Interviewer: What surface of the target does this antibody Fv cover?

Designer: A largely helical face of a GIY-YIG nuclease family protein from the Bacteroidota/Chlorobiota group, rich in lysine and histidine, along with neighboring strands and loops. The structures are predictions, and every verdict on binding is computed from their interfaces rather than measured.

Interviewer: The target sequence is: MQKYFVYILQSDRGRHYIGQTSDLERRITEHNTPHNGFTGTTEKWEIQDYIEMPNRHEAMVLEHHLKKLKNWRKALKYLKELKMKK

Our starting template is: VH: QVQLLESGGKLVKPGGSLRLSCAASGFTISGYSMIWIRQAPGKGLEWISYISGGDGDTIYADSLMGRFTISRDNAKNSLYLQMNSLRTEDTAVYYCAREGDGDDGGGDSSPIFTHWGQGTLVTVSS VL: DIVMTQSPLSLPVTPGEPASISCRSSQSLLYPGVDLSLEWYLQKPGQSPQLLIYLVSDRESGVPDRFSGSGSGTDFTLKISRVEAEDAGVYYCMQDLDLPFTFGGGTKVEIK

Numbering is sequential along each chain. Binder residues carry VH or VL, and the rest are the target's. How does VH Gly106Arg/Pro111Tyr fare?

Designer: It ranks lower. VH Gly106 only grazes Lys70, and arginine lands near Arg15, where repulsion is plausible. The tyrosine keeps the proline's contacts with His64 and Lys67 but loses Lys68.

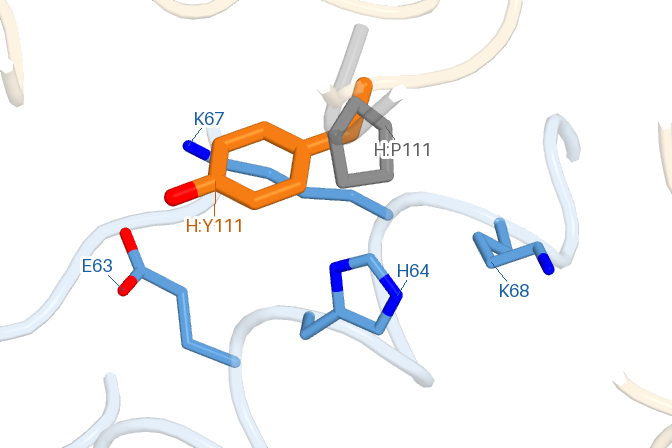
VH Pro111Tyr beside His64, Lys67 and Lys68, with the old side chain gray, the new one orange and target residues blue. The close-ups each come from a single predicted structure, whose polar contacts are dashed; only those that persist from model to model count as bonds in the text.

Interviewer: What about VH Gly54Asp/Gly107Ile?

Designer: This candidate outperforms the start in silico and becomes the template. Both glycines make little contact. The aspartate forms a salt bridge with Arg27 and hydrogen bonds with Tyr7, Tyr17 and the Gln20 backbone, despite nearby Glu63. The isoleucine nestles against Ile18, Lys67, Lys70 and Trp72. Polar anchoring and nonpolar packing may both help, but their shares cannot be separated.

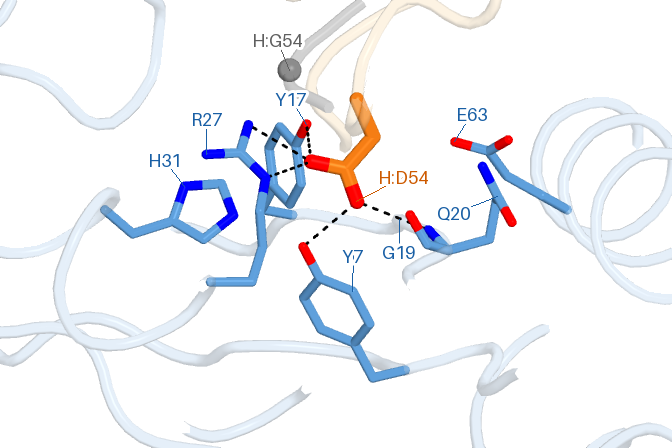
VH Gly54Asp among Tyr7, Tyr17, Gln20 and Arg27, with the old binder overlaid on the new pose.

Interviewer: And VH Asp57Thr/Gly106Ile?

Designer: It ranks far below the new template. Threonine stays against Arg56 but loses the aspartate's Gln20 hydrogen bond and Met60 contact, while VH Asp55 loses its salt bridge to Arg26. The isoleucine merely brushes His16, apparently offering little in return.

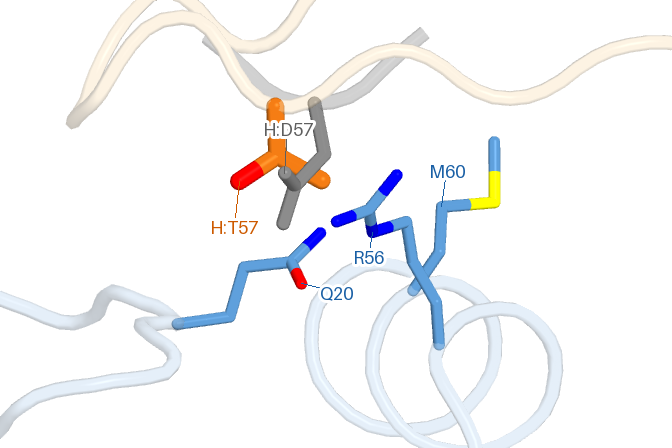
VH Asp57Thr with Gln20, Arg56 and Met60.

Interviewer: How about VH Asp103Lys with VL Gly33Ser?

Designer: That is computed to be strongly unfavorable. Both positions go from marginal contact to nothing steady. Elsewhere, VH Asp108 loses its hydrogen bond to the Ile18 backbone, but the mutated residues' own contacts do not explain the drop.

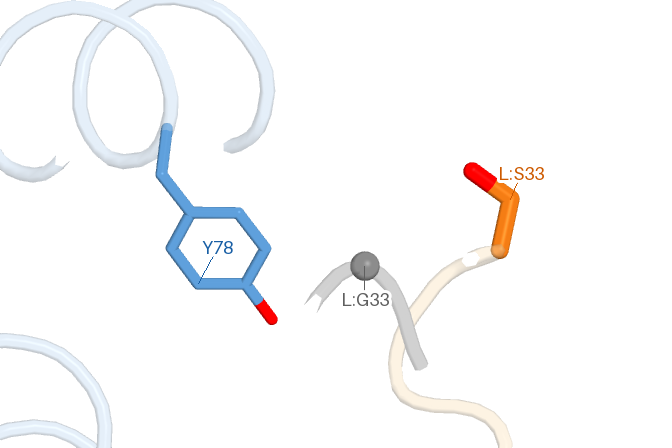
VL Gly33Ser with Tyr78.

Interviewer: What does VH Ser109Ala with VL Pro32Leu do?

Designer: It underperforms badly in silico. Alanine still touches Lys67 but lacks the hydroxyl that bonds to it. Leucine rests against Tyr78 without the proline's backbone hydrogen bond. The pose also shifts, so the cause may extend beyond these lost bonds.

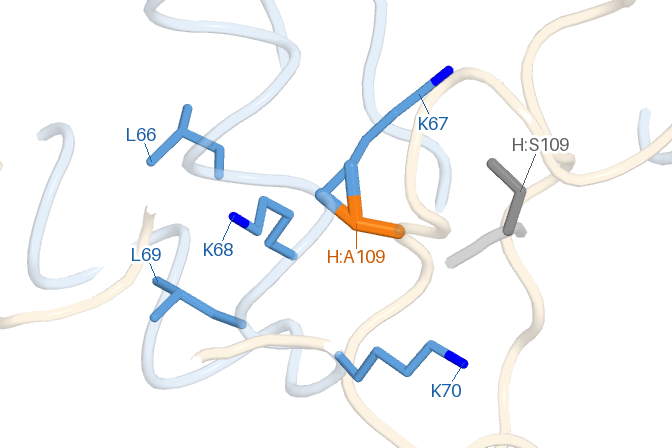
VH Ser109Ala beside Lys67 and Lys68.

Interviewer: And VH Ser110Tyr/Pro111Tyr?

Designer: This ranks much lower. The serine has little contact to lose, but the proline lies against His64, Lys67 and Lys68, and both tyrosines only skim the target. VH Asp54 also loses Tyr17. The rings may suit this stretch of CDR-H3 poorly.

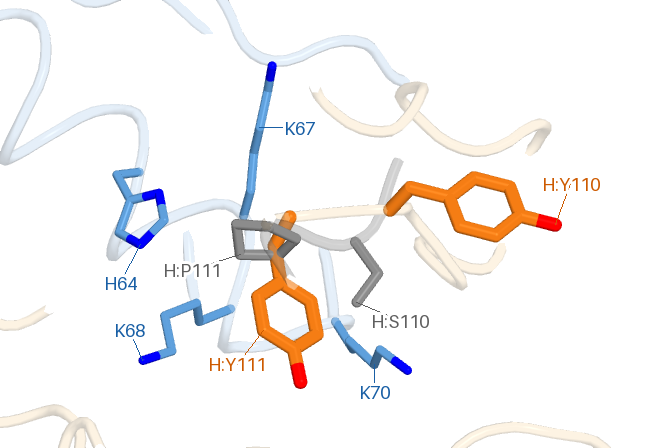
VH Ser110Tyr/Pro111Tyr with His64, Lys67, Lys68 and Lys70.

Interviewer: What happens with VH Asp57Trp/Glu99Gly?

Designer: It is computed to be highly unfavorable, and no reliable pose emerges. The mutations remove one acid that bonds to Gln20 and another that pairs with Lys67, plausibly a costly loss on this basic surface.

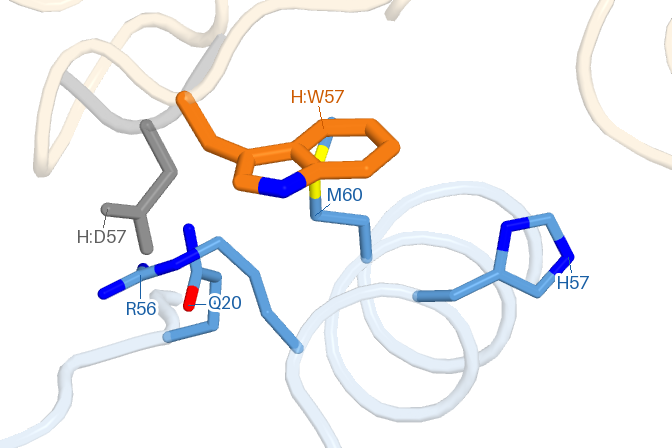
VH Asp57Trp with Gln20, Arg56, His57 and Met60.

Interviewer: And VH Glu99Trp with VL Asp98Ser?

Designer: The candidate ranks lower. Tryptophan trades the Lys67 salt bridge for contact with Met60 and His64, while serine loses the aspartate's hydrogen bond to His57. The binder moves, with VH Asp54 gaining a bond to Thr21 and losing one to Tyr7.

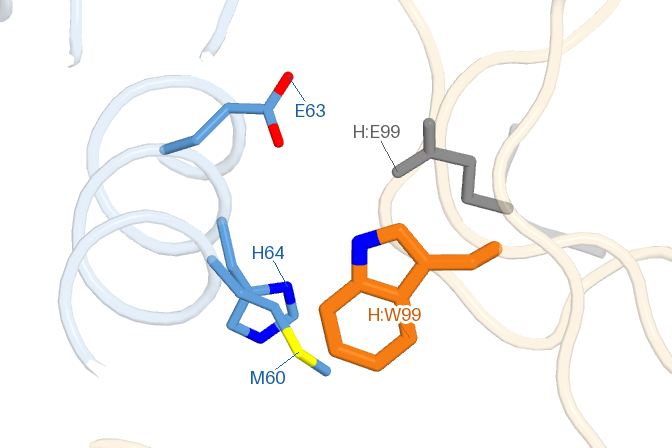
VH Glu99Trp near Met60, Glu63 and His64, with the old binder overlaid on the new pose.

Interviewer: How does VH Ser109Ile with VL Tyr31Asn compare?

Designer: In silico, it underperforms by a wide margin. Isoleucine touches Lys67 without the serine's hydrogen bond, and VH Asp108 loses its salt bridge there. Asparagine keeps His65 and bonds to Tyr78, but gives up the tyrosine's contact with Leu62.

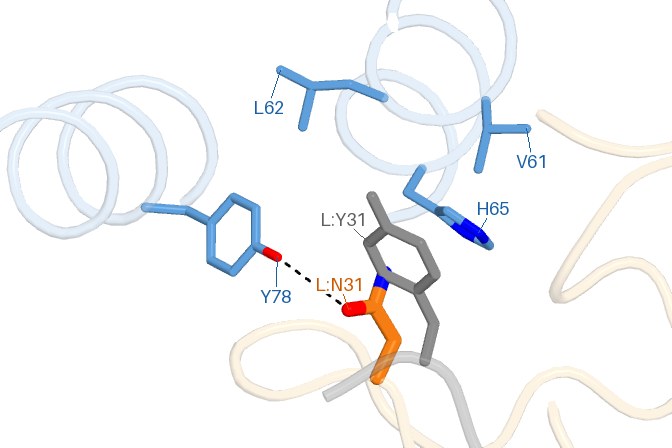
VL Tyr31Asn with Val61, Leu62, His65 and Tyr78.

Interviewer: What of VH Pro111Phe with VL Ser37Glu?

Designer: It ranks far lower. Glutamate replaces the serine's hydrogen bond to Lys68 with a salt bridge and also bonds to His65. However, phenylalanine leaves His64 and Lys67 to lie against Lys68 and Lys70, and VH Asp54 loses Tyr17 and Gly19. Those losses may outweigh the new charge pair.

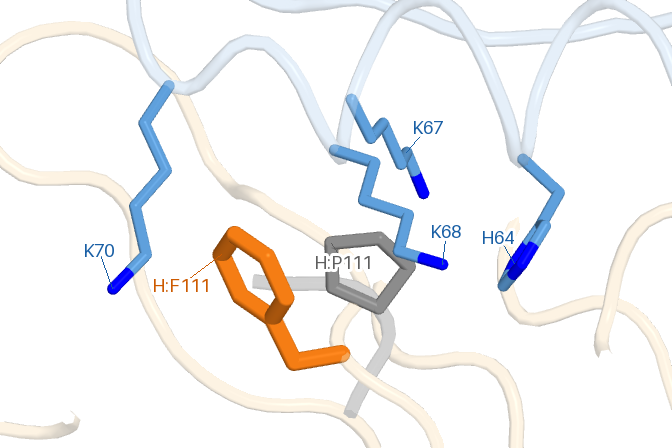
VH Pro111Phe with His64, Lys67, Lys68 and Lys70.

Interviewer: And VH Asp55Ser with VL Tyr54Phe?

Designer: The pair is computed to be very unfavorable. Serine bonds to Gln20 instead of Thr21 and forfeits the Arg26 salt bridge, though it removes a like charge near Glu30. Phenylalanine, in the framework, lacks the hydroxyl that bonds to Lys70. Either polar loss could matter.

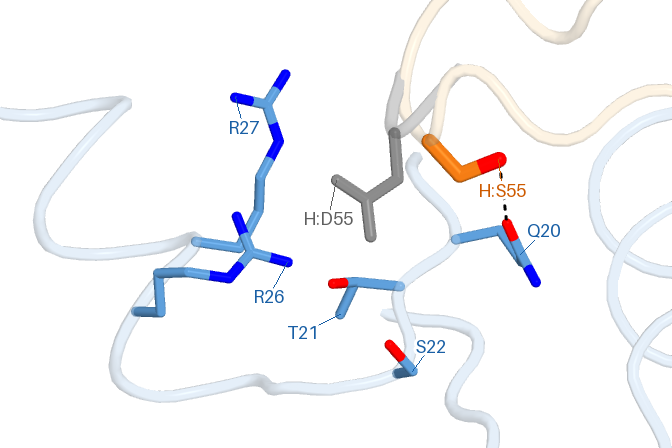
VH Asp55Ser with Gln20, Thr21 and Arg26.

Interviewer: How about VH Tyr50Trp/Ile59Pro?

Designer: It underperforms severely in silico, with no dependable placement. Both original residues lie against Met60. A larger ring might crowd that patch, or proline might distort the backbone.

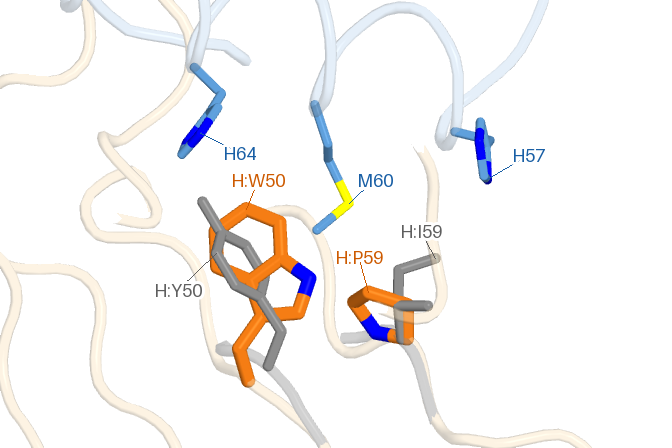
VH Tyr50Trp/Ile59Pro overlaid on the template's pose, near His57, Met60 and His64.

Interviewer: What does VL Asp96Val/Leu97Tyr give?

Designer: A far lower rank and an uncertain pose. In the template, the aspartate bonds to His64 and pairs with Lys68, while the leucine's backbone bonds to His65. Valine's side chain can form neither hydrogen bonds nor salt bridges, which may contribute.

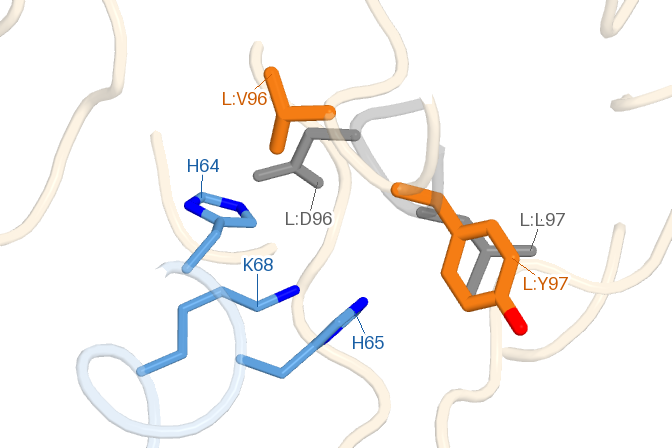
VL Asp96Val/Leu97Tyr with His64, His65 and Lys68.

Interviewer: And VH Ser52His with VL Phe101Thr?

Designer: This is computed to be sharply unfavorable, and the complex cannot be modelled with confidence. The serine sits at the fringe of Gln20, Met60 and Glu63, where histidine may lack room. Threonine removes the ring that rests against His64.

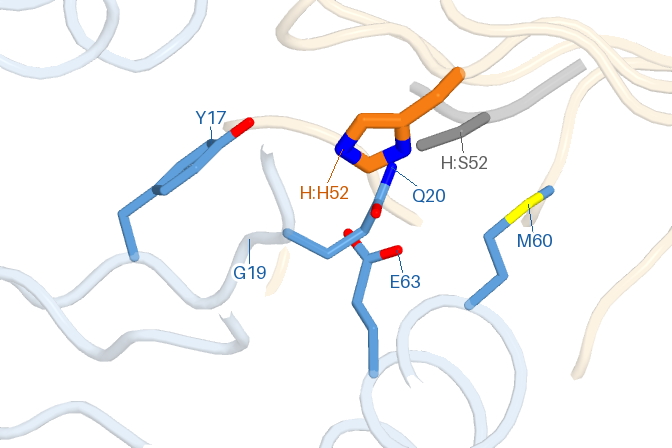
VH Ser52His overlaid on the template's pose, near Gln20, Met60 and Glu63.

Interviewer: Where does VL Ser37Gly/Leu97Phe land?

Designer: It ranks much lower. Glycine loses the serine's hydrogen bond to Lys68. Phenylalanine keeps the backbone bond to His65 and adds packing there, so the missing hydroxyl is a plausible cause, though it is not isolated.

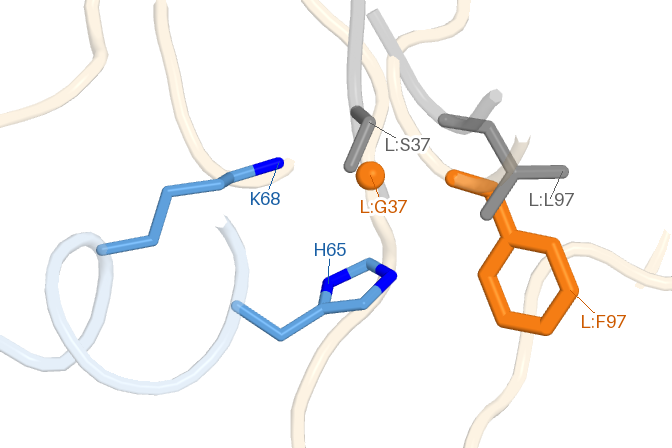
VL Ser37Gly/Leu97Phe with His65 and Lys68.

Interviewer: What about VL Tyr54Trp/Asp96Thr?

Designer: It greatly underperforms in silico, leaving no trustworthy pose. The mutations remove the hydroxyl that bonds to Lys70 and the carboxylate that engages His64 and Lys68. Like valine, threonine cannot supply that charge.

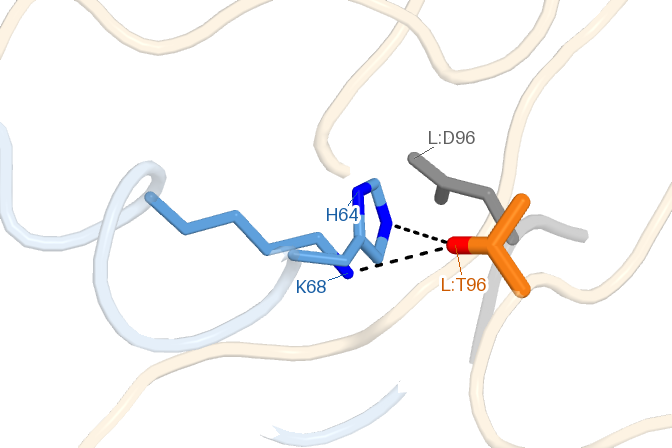
VL Asp96Thr with His64 and Lys68.

Interviewer: And VH Asp108Gly/Pro111Gly?

Designer: This candidate ranks higher and becomes the template. Removing the aspartate gives up packing with Tyr17 and Phe38, a bond to the Ile18 backbone and a Lys67 salt bridge. VH Gly111 replaces the proline's packing with a backbone hydrogen bond to His64. Meanwhile, VH Ser33 gains a bond to Lys67, VH Ile59 reaches His57 and VH Ile107 reaches Asn71. A more flexible loop may settle better, though neither glycine can take the credit alone.

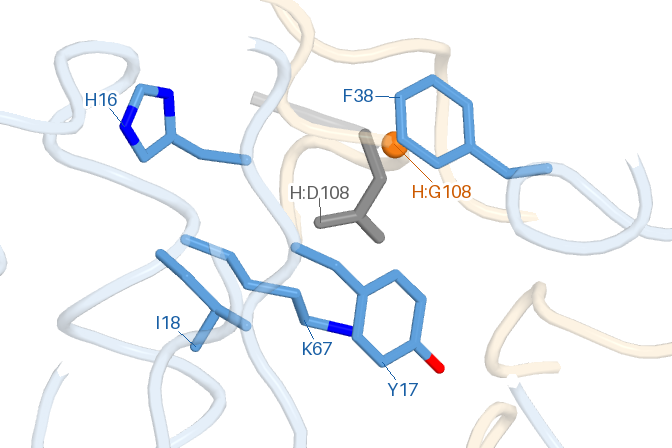
VH Asp108Gly with Tyr17, Ile18, Phe38 and Lys67.

Interviewer: Which design is best overall?

Designer: The one carrying VH Gly54Asp/Gly107Ile/Asp108Gly/Pro111Gly, with VL unchanged. It ranks far above the start, and its predicted interface is confident.

Its sequence is: VH: QVQLLESGGKLVKPGGSLRLSCAASGFTISGYSMIWIRQAPGKGLEWISYISGDDGDTIYADSLMGRFTISRDNAKNSLYLQMNSLRTEDTAVYYCAREGDGDDGGIGSSGIFTHWGQGTLVTVSS VL: DIVMTQSPLSLPVTPGEPASISCRSSQSLLYPGVDLSLEWYLQKPGQSPQLLIYLVSDRESGVPDRFSGSGSGTDFTLKISRVEAEDAGVYYCMQDLDLPFTFGGGTKVEIK

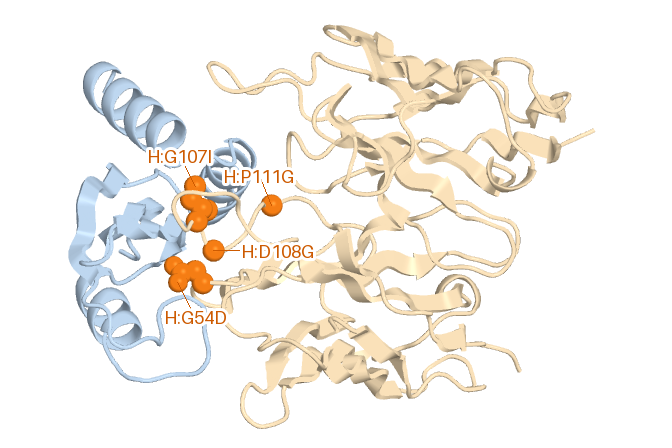
The whole final complex, with the target pale blue, the binder pale orange and side chains that differ from the start as orange spheres.

Interviewer: So what does this target want from a binder?

Designer: The predictions favor acids facing its basic and polar residues: VH Asp54 at Arg27, VH Asp55 at Arg26, VH Asp57 at Gln20, VH Glu99 at Lys67, and VL Asp96 at His64 and Lys68. They also favor hydroxyls at the lysines, with VH Ser109 at Lys67, VL Ser37 at Lys68 and VL Tyr54 at Lys70.

Aromatic and nonpolar side chains complete the modelled interface: VH Ile107 against Ile18 and Trp72, VH Tyr50 and VH Ile59 against Met60, VL Tyr31 against Leu62 and His65, and VL Phe101 against His64.

The predictions prefer the glycine pair at VH 108 and 111, and they discourage aromatic rings at VH 111 or trading those polar anchors for bulk. Because the mutations come in pairs, each single-position preference remains an inference.